Q: The target is beta-hydroxyacyl-ACP dehydratase from Thermoactinomycetaceae.

Target sequence: MRETESFVKERGFLNEILKVLPHRRPFLLVDRICERQSGLWVRGYKNLSWSDWFFDQESEKPAMPFMLAVESIAQLSAFLDEEPRGDLGFLASFKFVYFRHHAFPGDRLDLFFEAVKRKGAFLIGKGEARVGGKTVIEAEQMSIYLSTAN

Starting minibinder: DSDNDFKEFEQKLPDGSTLYGIINPNGHAAFSLTKDGEAEGLVLPPEKVKEFKTKEELIEYAKKKLEEQ

Folding the sequences together gives this model.
Amino acid sequence: MRETESFVKERGFLNEILKVLPHRRPFLLVDRICERQSGLWVRGYKNLSWSDWFFDQESEKPAMPFMLAVESIAQLSAFLDEEPRGDLGFLASFKFVYFRHHAFPGDRLDLFFEAVKRKGAFLIGKGEARVGGKTVIEAEQMSIYLSTAN
Amino acid sequence: DSDNDFKEFEQKLPDGSTLYGIINPNGHAAFSLTKDGEAEGLVLPPEKVKEFKTKEELIEYAKKKLEEQ
């Protein structure tokens, strides 16, 4: 067994990837970042599983709560910049959010966020969540507080 | 009150809208007002939530802020 590599100081890149994904809380709602144009927009997804905590286990066809889909978009926004600093995006407020279709266990919820402006620690933008060709969430205004180190 | 760290409520308002509120495990309180498939909402940080002595005071504050938004 070789333990010298695990004690060597030069393992920073792998550890930095793990630090970029600090959302190991039960409230993490993004599985993957797929594509972005740094500072402008970001795409990702969450696979919806029957075992996700927010599904009503007594329902034959439980739907994802729409507010959690909005929260997923807010969490996605934390990855807007190409070099994320481990920031968490806290949804601060939203307006003109439309619930179009439900998302269910087994769906892949495709997420999109587009920045409109930044003002101090706030990021203001638009968002969308989709399952296949159907829009689940259309959000015209989301205000997100970007917290460093939290 | 529940022991699972989530305090939540739902209230149908006279104008047909529904106010939903929850206190997340991280101490933030999230509120939404939904009518006819359209929603608006706000999230209060733990520092602000702690300013209120009762759940009812917090809910009334959130209602006012949503109406002003």

A: All structures and binding changes here are computational predictions, not measurements.

Q: In the first round, is Glu40Arg/Gly41Ala/Leu42Val predicted to disrupt the binder's association with the target?

A: Yes, severely. In the binder's fourth strand, Glu40 lay against target Lys95, Gly41 made a backbone hydrogen bond with target Phe94, and Leu42 grazed target Ala92 and Ser93. The variant cannot be placed reliably. Charge repulsion or crowding could contribute, but the swaps are not separable.

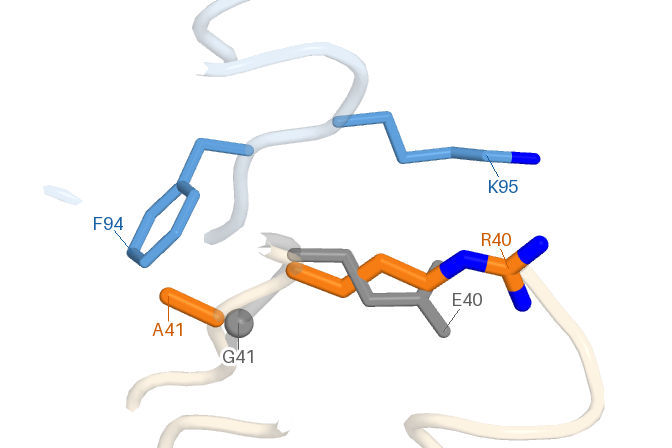
Gly41Ala and Glu40Arg are overlaid on the earlier pose near Phe94 and Lys95, with old side chains gray, new ones orange and target residues blue. Throughout, dashed lines are the polar contacts of just the one model drawn; the text goes by what most predictions agree on, which may be fewer bonds.

Q: Does Ile23Ser leave the target bound more firmly than the running best does?

A: No, less firmly in the model, with no dependable pose. Ile23, in the binder's second strand, had no consistent target contact, so contacts don't explain this. Serine may support the fold less well.

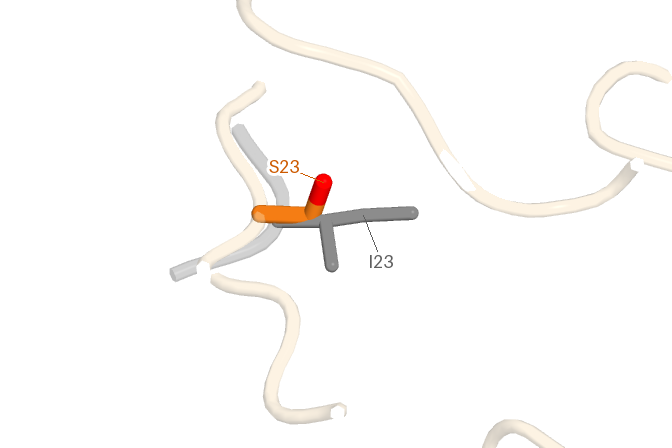
Ile23Ser is overlaid on the earlier pose, with no target residue close enough to draw.

Q: Should His28Leu/Glu38Arg/Gly41Asp bind worse than the running best?

A: Yes, far worse by prediction, and its position is uncertain. His28, in the binder's third strand, touched target Phe90, while Glu38, in the fourth, touched target Tyr98. Replacing Gly41 may force a charge into a tight strand pairing, though any of these swaps could matter.

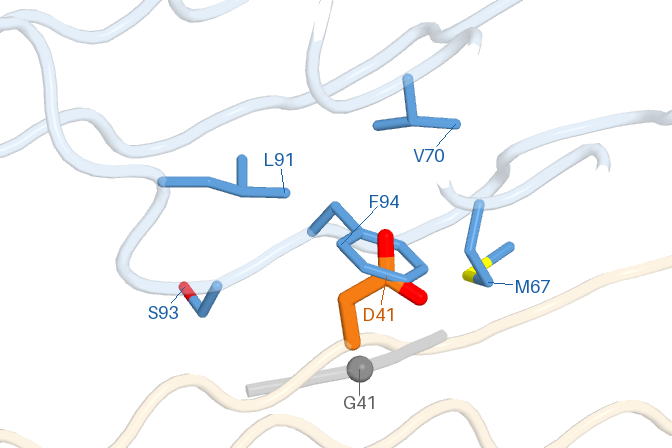
Gly41Asp is overlaid on the earlier pose near target Met67, Leu91 and Phe94.

Q: Would Glu40Asn improve our hit?

A: No, it is a predicted setback, without a trustworthy pose. Asparagine is shorter and neutral, so this design may miss glutamate's attraction to target Lys95.

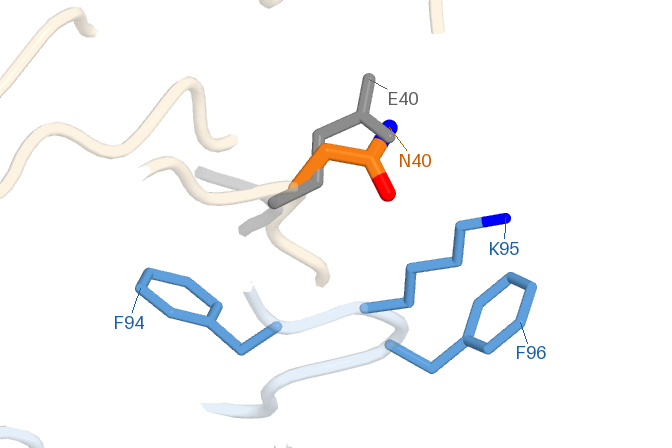
Glu40Asn is shown with target Phe94, Lys95 and Phe96.

Q: Is Thr34Phe/Glu38Arg/Glu40Phe expected to enhance or reduce affinity?

A: It is expected to reduce it. The original binder residues, Thr34 in the third strand and the two glutamates, met target Phe99, Tyr98 and Lys95 respectively. The variant adds bulk and removes negative charge, but has no convincing placement to show which matters.

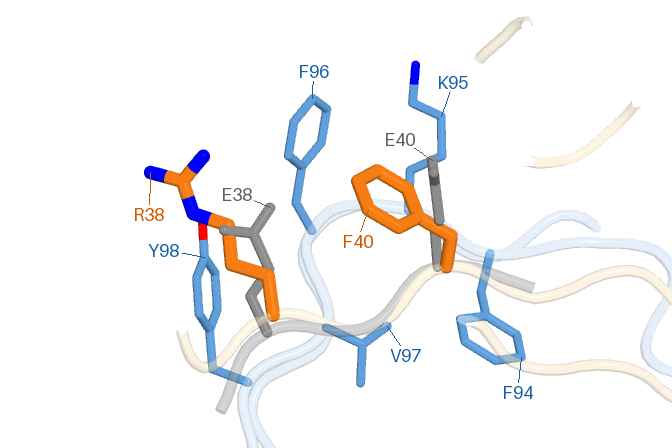
Glu38Arg and Glu40Phe are overlaid on the earlier pose beside target Lys95 and Tyr98.

Q: Does Ala39Val make a better or a worse binder?

A: A worse one, the model says, with no clear docking position. Binder Ala39, in the fourth strand, made a backbone hydrogen bond with target Val97 and rested against target Phe99. Branched valine may be too bulky there.

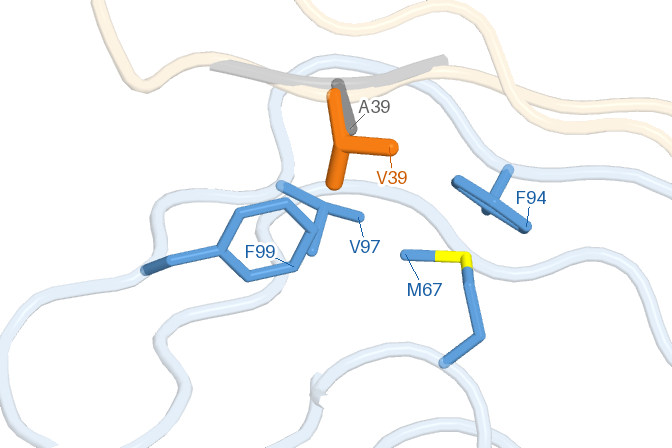
Ala39Val is overlaid on the earlier pose among target Phe94, Val97 and Phe99.

Q: Does Gly21Ala/Asn24Leu/Ser32Ala disrupt association?

A: No, predicted association is greatly promoted, and this becomes the running best. In the binder's second strand, Ala21 brushes target Met67 where glycine had no stable contact, and Leu24 settles against target Phe27, which asparagine only grazed. In the third strand, Ser32 touched target Met67, whereas Ala32 also reaches Phe66 and Phe94.

The binder shifts, bringing its Tyr20 and Thr34 against target Phe66 and its Ile22 against target Leu68. Nonpolar side chains probably suit this greasy patch better, though no swap can be credited alone.

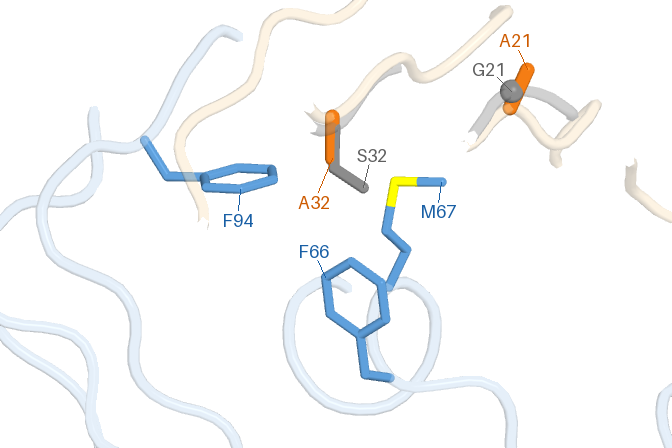
Ser32Ala and Gly21Ala are shown near target Phe66, Met67 and Phe94, with the old binder overlaid on the new pose.

Q: Does Lys65Glu leave the target bound more firmly than that design does?

A: No, about as firmly in the model, so it is not kept. Neither residue at this site in the binder's second helix holds a target contact. The pose moves and binder Ala39 leaves target Phe99, without evident cost.

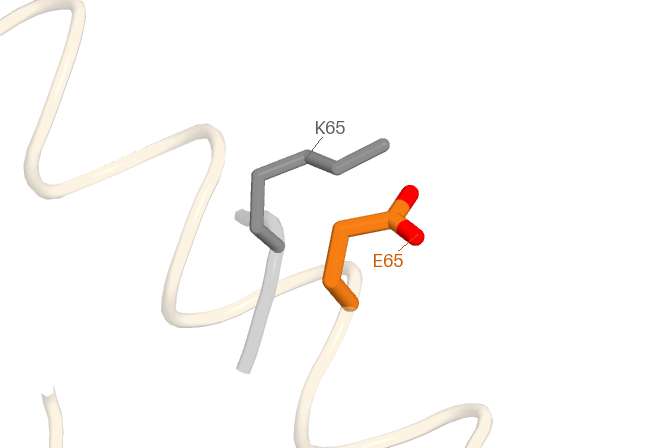
Lys65Glu is shown with no target residue close enough to draw.

Q: Should His28Ile/Glu40Arg/Lys53Glu bind worse than the running best?

A: Yes, it is predicted to bind much worse. Binder Ile28 loses histidine's contact with target Phe90, and Arg40 still lies against target Lys95, pairing like charges. Binder loop position 53 stays off the interface. As the pose shifts, binder Tyr20 and Ala30 leave target Met67, and binder Pro25 leaves target Phe27. Lost packing and repulsion may both contribute.

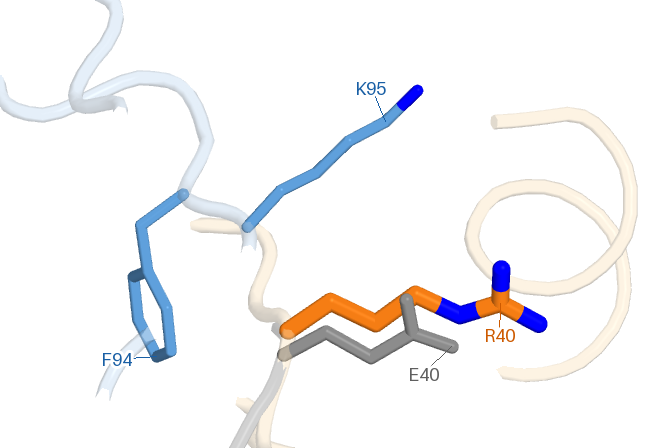
Glu40Arg is shown with target Phe94 and Lys95.

Q: Would Pro25Glu/Glu40Ala/Gly41Leu improve our hit?

A: No, it is a large predicted setback, with no reliable pose. Pro25, in a binder loop, sat against target Phe27 and Trp53, unpromising neighbours for a charge. The binder also loses the acid beside target Lys95 and gains bulk beside target Phe94, so the cause is unresolved.

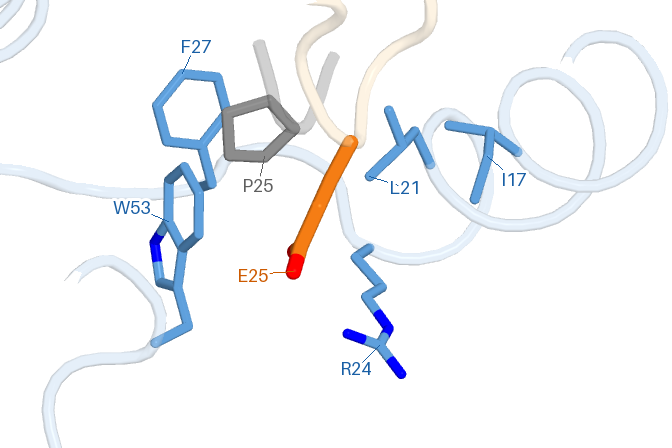
Pro25Glu is overlaid on the earlier pose near target Arg24, Phe27 and Trp53.

Q: Is Ala30Met expected to enhance or reduce affinity?

A: It is expected to enhance it, and joins the running best. Ala30, in the binder's third strand, touched target Met67. With a shift in pose, methionine keeps that contact and reaches Glu71 too. Its long, flexible side chain plausibly fills spare room against this target helix.

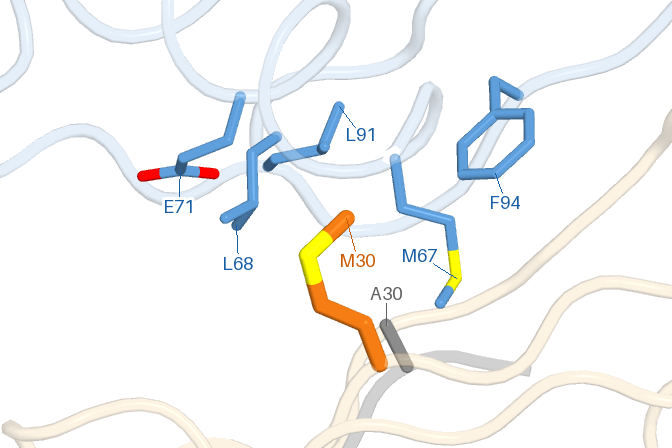
Ala30Met is shown with target Met67, Leu68 and Glu71.

Q: Does Leu24Tyr/Pro25Ile/Val43Met make a better or a worse binder?

A: A far worse one, by prediction. Binder Tyr24 adds target Trp53 and Leu68 to its Phe27 contact, but Ile25 trades target Phe27 and Trp53 for Pro26. In the binder's fourth strand, Met43 retains valine's contact with target Leu91 and backbone bond to Ala92, but stops packing against Ala92.

The shifted binder gains a contact from Leu42 to target Ser93, while its Ile22, Met30 and Ala39 lose target Leu68, Glu71 and Phe66 respectively. The larger side chains may push it out of place.

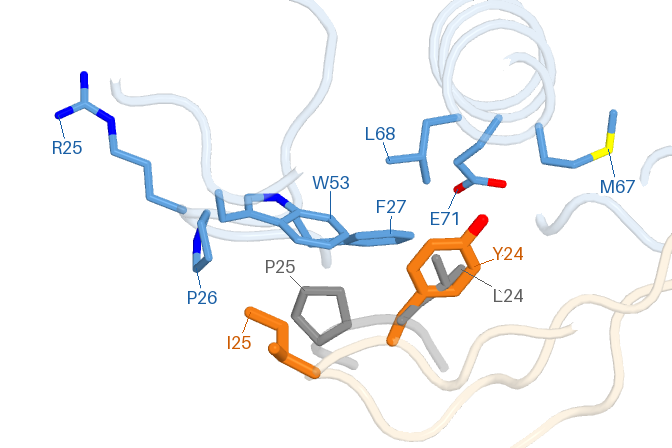
Pro25Ile and Leu24Tyr are shown with target Pro26, Phe27, Trp53 and Leu68.

Q: Does Pro25Leu/Glu38Phe/Ala39Pro disrupt association?

A: Yes, heavily in the model. Binder Leu25 keeps proline's partners and adds target Pro26, Phe38 stays on target Tyr98, and Ile22 gains target Pro65. Binder Pro39 keeps target Phe66 and packs against Val97, but retains only the Val97 backbone bond, losing alanine's bond to Phe96.

Nearby, binder Thr34 leaves target Phe66 and Phe99, and binder Gly37 loses its backbone bond to Phe99. Proline lacks a backbone NH and may unzip the strand pairing, although it is not tested alone.

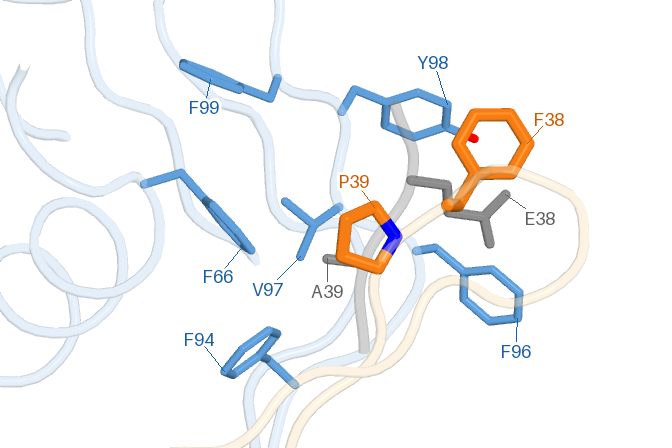
Ala39Pro and Glu38Phe are shown with target Phe96, Val97, Tyr98 and Phe99.

Q: Does Ala29Pro/Met30Ala/Glu38Arg leave the target bound more firmly?

A: No, predicted binding is less firm. Binder position 29, in the third strand, stays clear of the target, Ala30 loses target Glu71 and only skims Met67, and Arg38 adds target Phe96 to Tyr98. The pose shifts, gaining contacts with target Pro65, Glu71 and Leu29, but binder Tyr20 leaves target Met67, and binder Leu24 and Asn26 leave target Phe27. Undoing the methionine probably hurts, and proline may distort the strand.

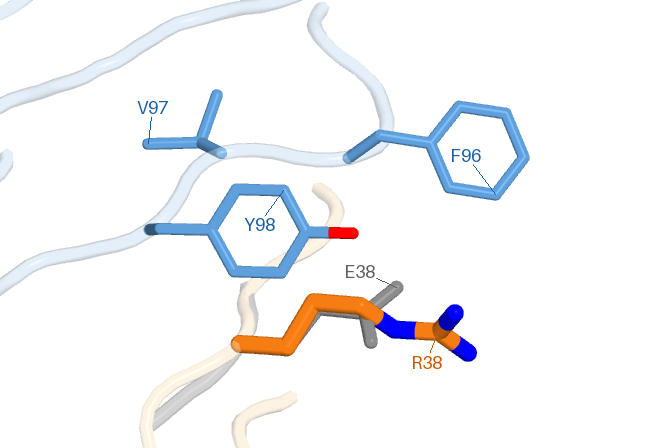
Glu38Arg is shown with target Phe96, Val97 and Tyr98.

Q: Should Glu8Gln bind worse than the running best?

A: No, it is predicted to bind about the same and is not kept. Either residue, in the binder's first strand, just brushes target Pro65, so this charge seems unimportant. Binder Ile22 gains a contact with that proline, to no clear benefit.

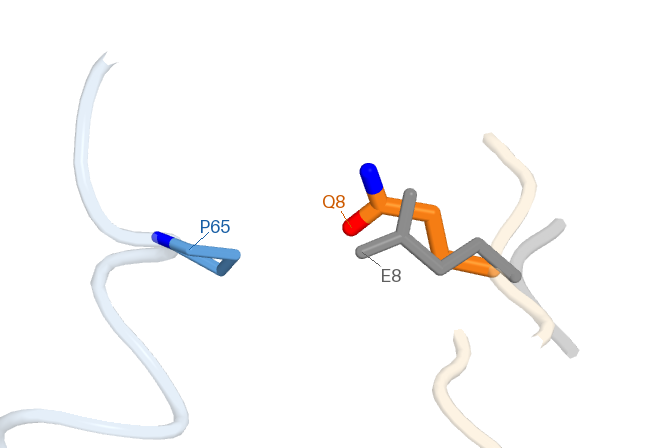
Glu8Gln is shown with target Pro65.

Q: Would Lys35Leu/Glu40Asn/Gln69Met improve our hit?

A: No, it is a lateral change in the model. Binder position 35, in the third strand, remains off the target. Asn40 stays against target Lys95 and adds a hydrogen bond to the Phe96 backbone. At the binder's C-terminus, Met69 still touches target Lys95 but loses glutamine's hydrogen bonds to Phe94 and Lys95. Gains and losses may cancel, or all be minor.

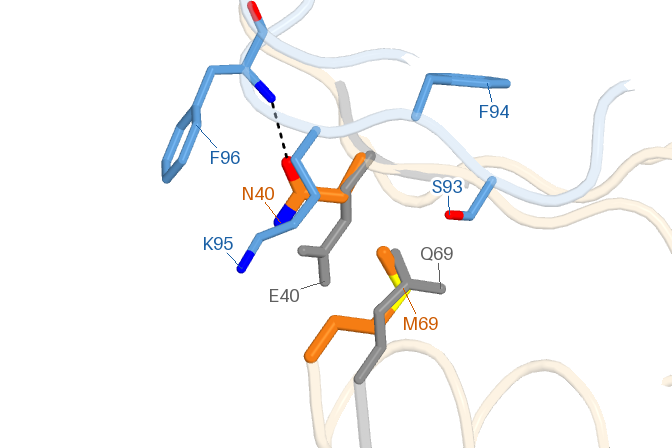
Gln69Met and Glu40Asn are shown with target Phe94, Lys95 and Phe96.

Q: Is Glu40Asn alone, on the running best, expected to enhance or reduce affinity?

A: Neither is expected, so glutamate stays. Binder Asn40 again touches target Lys95 and bonds to the Phe96 backbone. This swap hurt the starting design, so the improved packing elsewhere may make the charge dispensable.

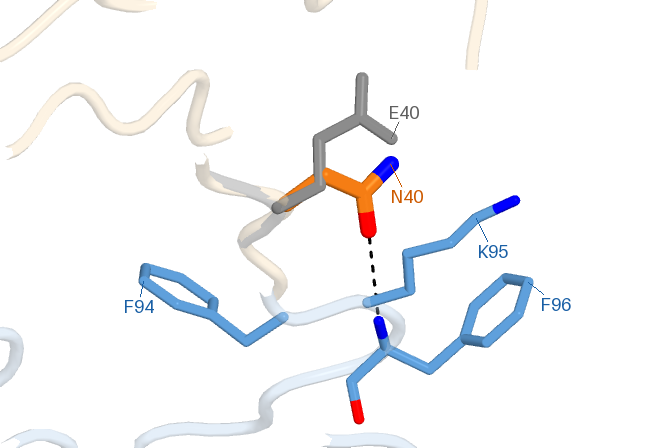
Glu40Asn is shown beside target Phe94, Lys95 and Phe96.

Q: Does Val43Thr make a better or a worse binder?

A: Neither; it stays comparable in the model and is not adopted. Binder Thr43 keeps the backbone bond to target Ala92, and trades packing on Leu91 and Ala92 for a Phe90 contact and a hydrogen bond to the Leu91 backbone. Its valine-like shape probably preserves the fit.

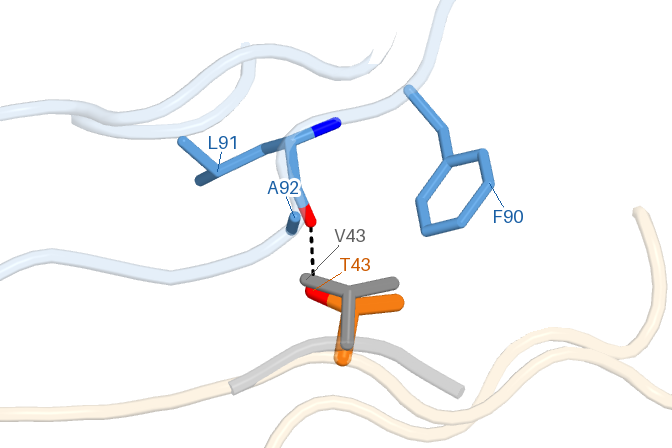
Val43Thr is shown with target Phe90, Leu91 and Ala92.

Q: Does Gln69Met alone disrupt association?

A: No, predicted association is essentially unaffected, and the running best stands. Binder Met69 keeps both the packing and the backbone hydrogen bond with target Lys95. It loses glutamine's bond to the target Phe94 backbone, which appears expendable.

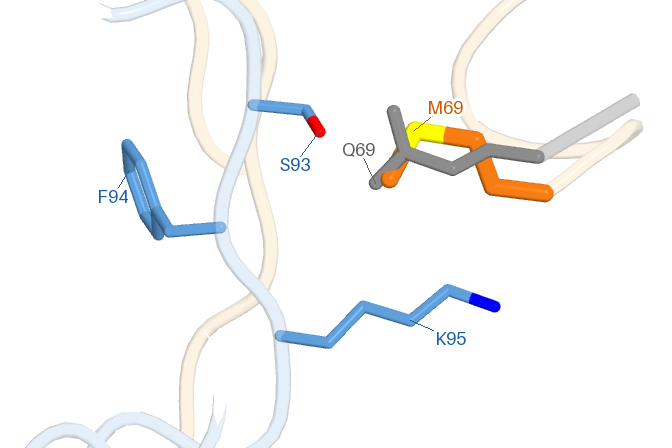
Gln69Met is shown with target Ser93, Phe94 and Lys95.

Q: Which design is best overall?

A: The one carrying Gly21Ala/Asn24Leu/Ala30Met/Ser32Ala, predicted to bind far better than the start, with a confidently modelled interface.

Final sequence: DSDNDFKEFEQKLPDGSTLYAIILPNGHAMFALTKDGEAEGLVLPPEKVKEFKTKEELIEYAKKKLEEQ

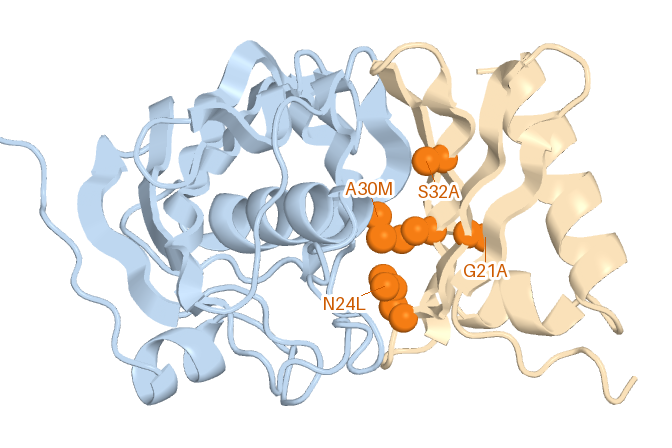
The final complex has the target in pale blue, the binder in pale orange and side chains that differ from the start as orange spheres.

Q: What does this target want from a binder?

A: The predictions favor a strand paired with the target's, through backbone bonds from binder Gly37, Ala39, Gly41 and Val43 to the target stretch from Ala92 to Phe99. Small residues look safest at 39 and 41, though Gly41 is never changed alone. Position 43 accepts valine or threonine.

They also favor a fitted, largely nonpolar face over target Phe66, Met67 and Leu68, formed by binder Tyr20, Ile22, small Ala32, Thr34 and long Met30, with Ala21 alongside. Binder Leu24 and Pro25 cover target Phe27, Pro25 also meets Trp53, and His28 meets target Phe90. With that face in place, binder position 40 accepts glutamate or asparagine, and the swaps tried at 8, 65 and 69 matter little.

The predictions disfavor valine at binder position 39 and serine at 23. On evidence from combined swaps only, they also argue against prolines in these strands, arginine facing target Lys95, and replacing binder Pro25, His28 or Gly41.